User: What surface does this minibinder cover on its target, a Clostridium protein with a resolvase/invertase-type recombinase catalytic domain?

Target: MKILKSLKDKKLGVYLRKESPAENIITGYGRLQWLKYELEEYKGDKKFFIDRSNEDTNLNFLIKAIKSKEIEAVLIWTLDDIDLNLINSLWVTCFMNEIQLISFYEGVIETKDIINTYTGQFSITR

Starting binder: NKTSKIIIKIIENLIEEALDLGEAIKKKAKKKKSEKDVIEILELADKFLEVIELIRELIEILKSQ

In silico complex, binder last:
Amino acid sequence: MKILKSLKDKKLGVYLRKESPAENIITGYGRLQWLKYELEEYKGDKKFFIDRSNEDTNLNFLIKAIKSKEIEAVLIWTLDDIDLNLINSLWVTCFMNEIQLISFYEGVIETKDIINTYTGQFSITR
Amino acid sequence: NKTSKIIIKIIENLIEEALDLGEAIKKKAKKKKSEKDVIEILELADKFLEVIELIRELIEILKSQ
């Protein structure tokens, strides 16, 4: 991902929800394996925050790490993995701490991406 | 159906409000932030969440018709 080069050597927090067994079989890769491959040449420290399908514990740890300045940039897999209340918290926390929030699927996350994801019916763009 | 048309117009207005709230948060977050600015950002974020939740509720009403 070319966007990762713009992060230079920032301390990167990587959030993902574990893929389903069906998704793993179809793609031949796990999400963590894929992100480790994409991040192979990334120069900064990386910390992975990984949740199972019904958990948000590590997303909350990521939010805390942002507030404590332990994390300087954020990469998620997709907005679809994150509940609305928590994406609202993460997104605003990133803004308040001047941290870039990037998604593997959506790219640089803008307001329209959040609206489209969580309303579903009234796409604004793309 | 006139009711559905009214609901759709309300949704369109709420989407515009959500976009405006997102811009306000981003603009205020780029400036030097006092304690008052942080409180205002959090208030805008709460309104943003409320607007999105209202849009979702109205969409569910449309689907139930």

Model: It covers a largely hydrophobic, helical face. The target's L84, N88, W91, V92, F95 and M96 form one side, and T111, I114, I115, Y118 and T119 the other, followed by a loop carrying F122 and I124. The binder lays two helices across them. All structures and effects here come from comparing computed models, with nothing measured.

User: Taking the start as the parent sequence, what do I41A and I55A do in the binder's second helix?

Model: Predicted binding is greatly reduced. In the parent, I41 rests against the target's M96 and I55 against T119, but the variant has no reliable placement. Alanine probably leaves gaps where isoleucine fills space, though either mutation could be responsible.

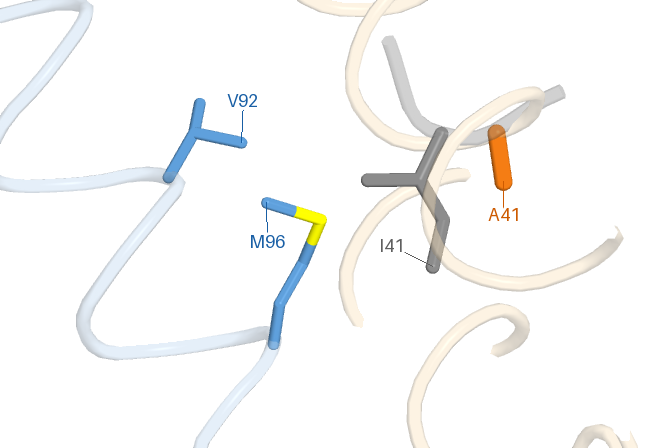
I41A is overlaid on the parent's pose near V92 and M96, with the old side chain gray, the new one orange and target residues blue. The close-ups each come from a single predicted structure, whose polar contacts are dashed; some don't hold up in repeat predictions, and the text doesn't count them.

User: What about G22R in the first helix with I59G in the second?

Model: The pair sharply reduces predicted binding. G22 only grazes the target's W91 and T111, while I59 lies against T119 and F122. The variant's pose is uncertain. Arginine may crowd a tight spot, and glycine both removes a hydrophobic side chain and tends to loosen helices.

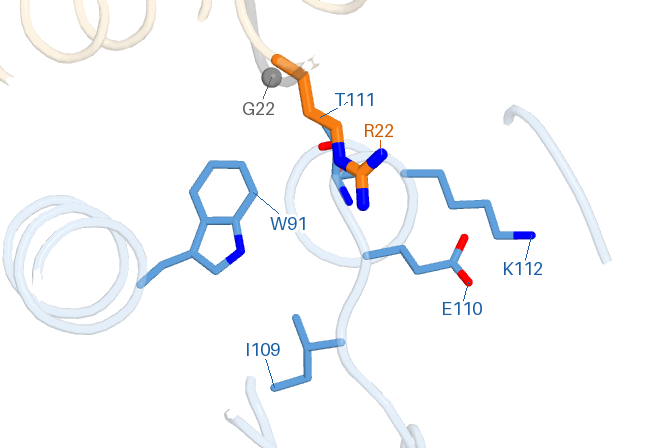
G22R is laid onto the parent's pose near the target's W91, T111 and K112.

User: And A45Q with L49K, a helical turn apart?

Model: Predicted binding is reduced. Q45 touches the target's N88 and V92 but loses the backbone hydrogen bond that A45 makes to N88. K49 trades leucine's contact with L84 for a hydrogen bond to N85. New contacts elsewhere, with M96 and Y118, apparently fail to compensate.

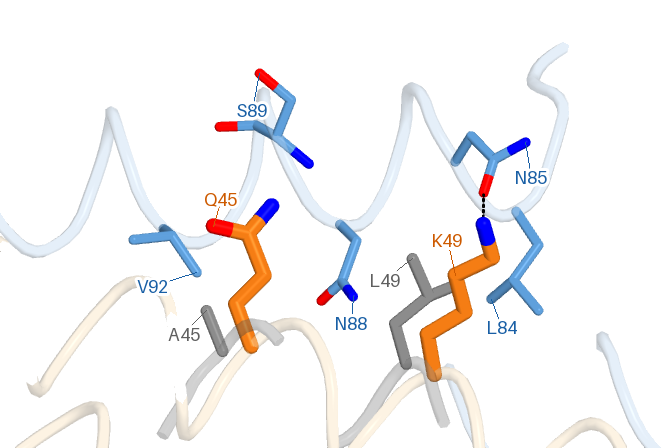
A45Q and L49K appear with the target's L84, N85, N88 and V92.

User: How does the second helix take L49Y and R56F?

Model: With a large reduction in predicted binding. The parent sets L49 against the target's L84 and R56 against Y118, whereas the variant finds no dependable pose. Rigid rings may fit poorly where more flexible side chains sit.

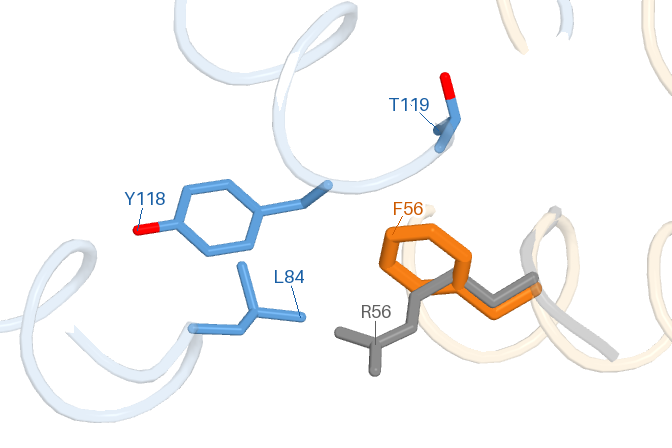
R56F is overlaid on the parent's pose beside the target's L84, Y118 and T119.

User: What happens with K33Y, in the binder's loop, plus I41F?

Model: Predicted binding is strongly reduced. Both original residues touch the target's M96, and K33 also forms a salt bridge with E98. Tyrosine cannot supply that charge, and phenylalanine may be too bulky, but the model is too uncertain to show their contacts.

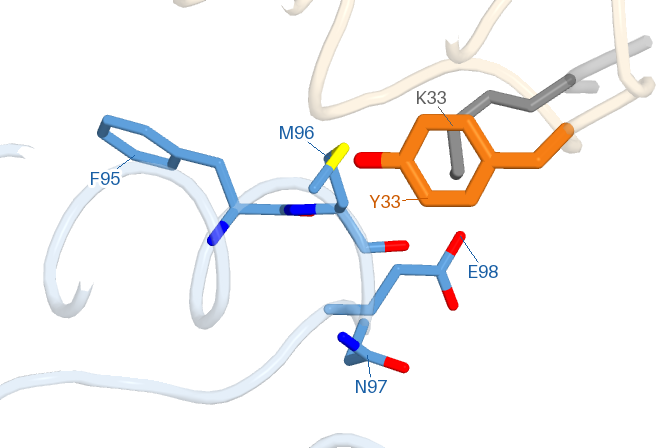
K33Y is laid onto the parent's pose near the target's F95, M96 and E98.

User: And K26F with I59D, one in each helix?

Model: Together they reduce predicted binding greatly, leaving no trustworthy pose. K26 lies along the target's F95, as lysine's hydrocarbon stem allows. Aspartate at 59 would bring charge to the contact with T119 and F122, a plausible cost that cannot be separated from the effect of K26F.

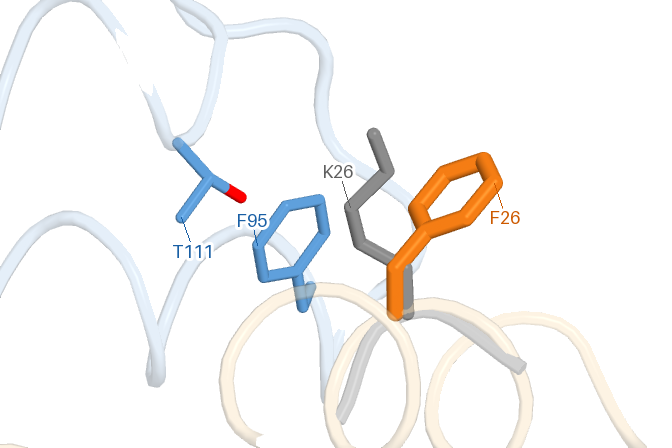
K26F is overlaid on the parent's pose with the target's F95 and T111.

User: What comes of I15V and K33L?

Model: Predicted binding is reduced, and the binder sits differently. I15 touches the target's I124 in the parent, and K33 reaches M96 and E98, but neither replacement keeps a lasting contact. Shorter reach or lost charge may contribute to the shift.

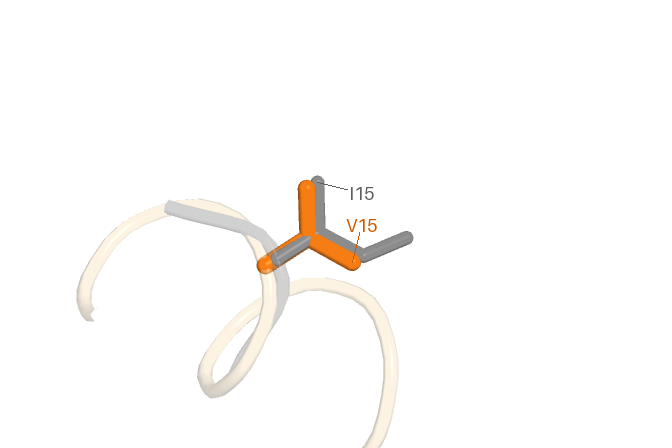
I15V is shown with the old binder laid onto the new pose, and no target residue close enough to draw.

User: How about R56K alone?

Model: That reduces predicted binding. The parent's R56 lies against the target's Y118, while the lysine variant cannot be placed reliably. Since both are positive, arginine's longer reach or flat guanidinium group probably matters here.

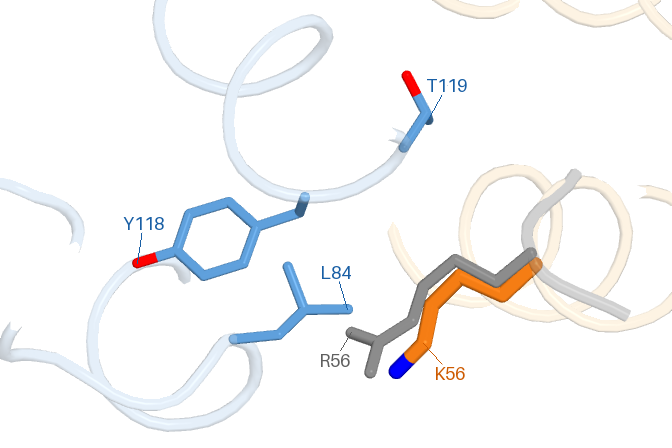
R56K is laid onto the parent's pose near the target's Y118 and T119.

User: What do I8R in the first helix and I39D in the second do?

Model: Predicted binding is improved, and this variant becomes the parent sequence. I8 only brushes the target's F122, R8 makes no consistent contact, and position 39 makes none before or after. The binder's K33 also loses its contact with M96. The contacts do not explain the gain, though charged residues may suit these probably exposed positions.

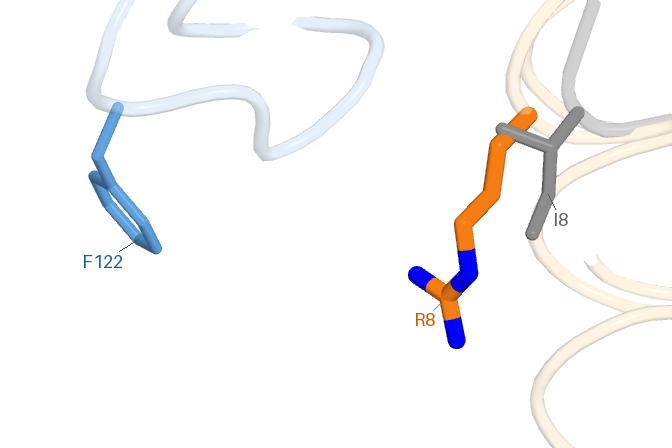
I8R is shown near the target's F122.

User: On that parent, what about I25N with I41M?

Model: Predicted binding is reduced by a wide margin, with no reliable pose. The isoleucines meet the target's F95 and M96, respectively. Polar asparagine seems ill suited to an aromatic ring, and methionine, though hydrophobic, lacks isoleucine's branched shape.

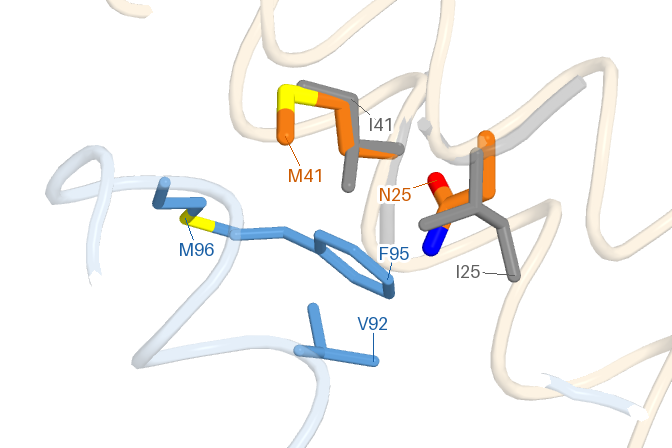
I25N and I41M are overlaid on the parent's pose near the target's V92, F95 and M96.

User: And A45G with F48Y, in the middle of the second helix?

Model: These greatly reduce predicted binding and leave the placement uncertain. A45 sits by the target's N88 and V92, and F48 nestles among W91, T111, I114 and I115. Glycine may destabilize the helix, while tyrosine would push a hydroxyl into a mostly nonpolar pocket.

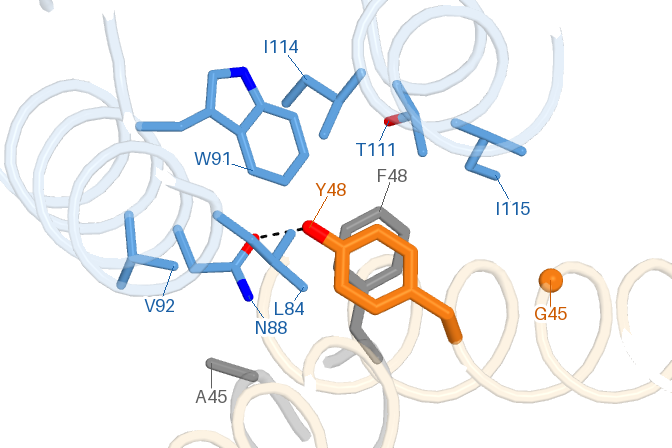
F48Y and A45G appear with the target's N88, W91, V92, T111, I114 and I115.

User: What does S4A do near the binder's N-terminus?

Model: It improves predicted binding and joins the parent sequence. Neither serine nor alanine holds a contact with the target, so the effect is presumably indirect. Alanine favors helices more than serine does and may steady the start of this one.

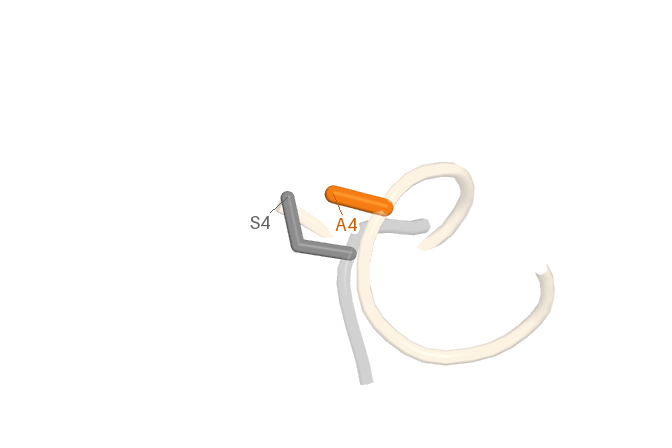
S4A is shown with no target residue close enough to draw.

User: What about E23L in the first helix with I55N in the second?

Model: Predicted binding is heavily reduced, and no dependable pose emerges. E23 only skims the target's T111, while I55 rests on T119. As with the variant carrying I55A, lost hydrophobic bulk at 55 is a possible cause, but neither variant isolates it.

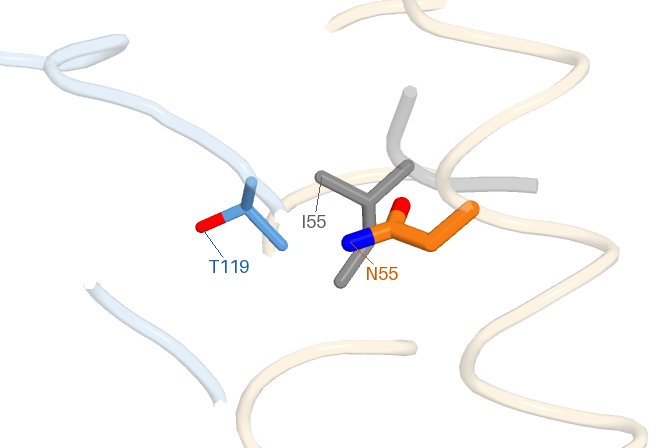
I55N appears beside the target's T119.

User: And E12D with A29S, both in the first helix?

Model: The result is reduced predicted binding. Position 12 has no stable target contact either way, and S29 touches the target's F95 just as A29 does. The contacts offer no explanation, although both replacements are poorer helix formers.

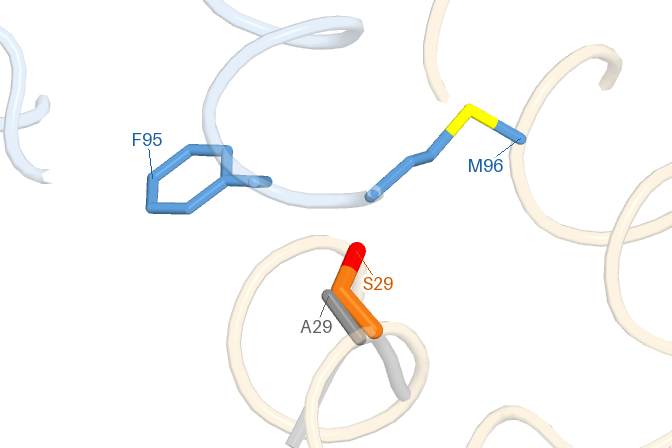
A29S is shown with the target's F95 and M96.

User: How does E53K, in the second helix, fare alone?

Model: Predicted binding is reduced. E53 lies against the target's L84, whereas K53 only grazes L84 and N85. The binder's I15 also loses contact with Q121, suggesting that the charge reversal loosens the fit beyond its own position.

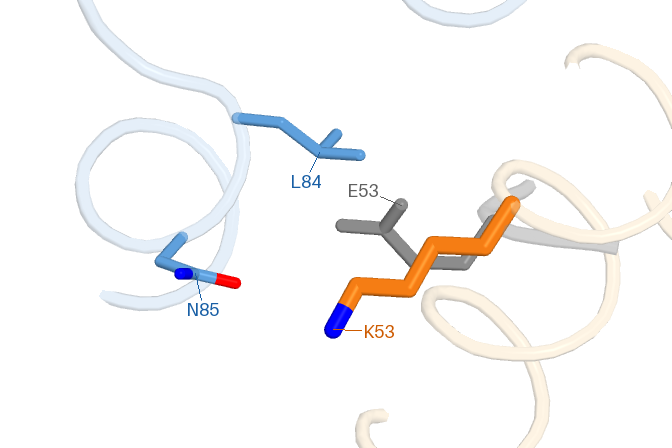
E53K appears near the target's L84 and N85.

User: What if A29E accompanies F48Y?

Model: Predicted binding is greatly reduced, without a trustworthy pose. Glutamate would put charge where A29 meets the target's F95, and tyrosine again adds a hydroxyl by W91 and I115. Both F48Y variants lose heavily, which casts suspicion on it, though each carries another interface mutation.

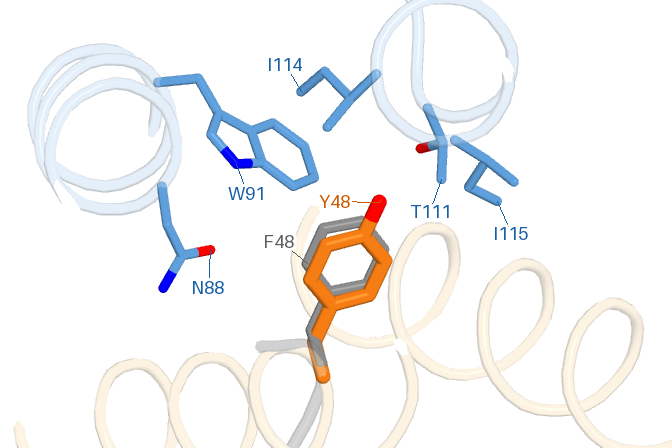
F48Y is overlaid on the parent's pose among the target's W91, T111, I114 and I115.

User: And E23D with L54T, one in each helix?

Model: This pair improves predicted binding and is carried into the parent sequence. Where E23 skims the target's T111, the shorter D23 forms a salt bridge with R126. The binder's R56 also gains contact with T119, while position 54 has no regular contact before or after. The salt bridge is a plausible cause, but L54T may contribute.

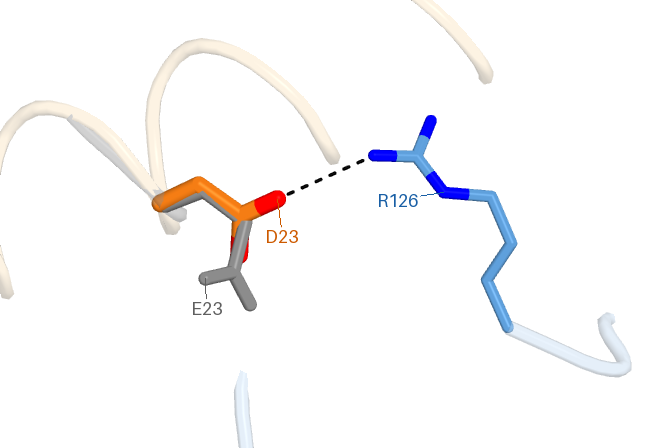
E23D is shown with the target's R126.

User: What happens with E17K and A29S in the first helix?

Model: Predicted binding is sharply reduced. Neither residue at 17 keeps a target contact, and S29 still touches the target's F95, but the binder's R56 loses T119. That small change hardly explains so large a loss. Serine may again suit position 29 poorly, and the added positive charge may also count.

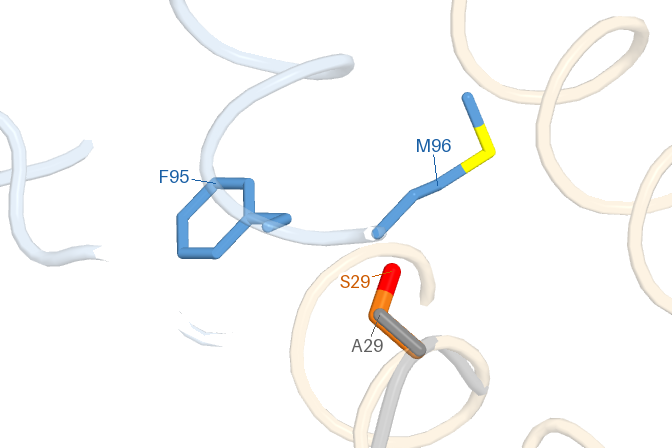
A29S appears beside the target's F95 and M96.

User: Which design is best overall?

Model: The one carrying S4A, I8R, E23D, I39D and L54T. Its predicted binding is greatly improved over the start, and its interface is modelled with confidence.

Final binder: NKTAKIIRKIIENLIEEALDLGDAIKKKAKKKKSEKDVDEILELADKFLEVIETIRELIEILKSQ

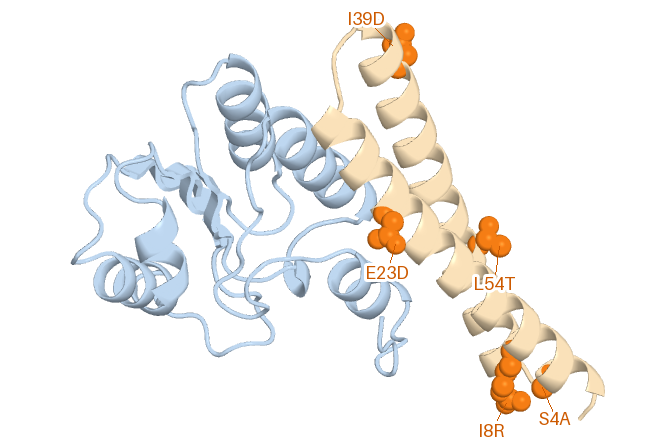
The final complex shows the target in pale blue and the binder in pale orange, with side chains that differ from the start as orange spheres.

User: So what does this target want from a binder?

Model: The predictions favor a preserved hydrophobic center. The binder's F48 sits among the target's W91, T111, I114 and I115, flanked by A18, L19 and I52 on I115. Aliphatic side chains cover the rest: I41 and L42 on M96, L49 on L84, I55 and I59 on T119, and I15 on I124. Alanine seems to suit both 29, beside F95, and 45, where the backbone hydrogen bonds to N88.

At the edges, the models favor arginine over lysine at 56, against the target's Y118, and glutamate over lysine at 53. The binder's acidic E16, D20 and D23 pair with the target's R126. Away from the interface, alanine at 4 helps, and polar residues at 8, 39 and 54 accompany gains.

The predictions argue against shrinking the hydrophobic contacts, making them polar or swapping in bulky rings, though most of those mutations come in pairs, so the cost at any single position remains uncertain.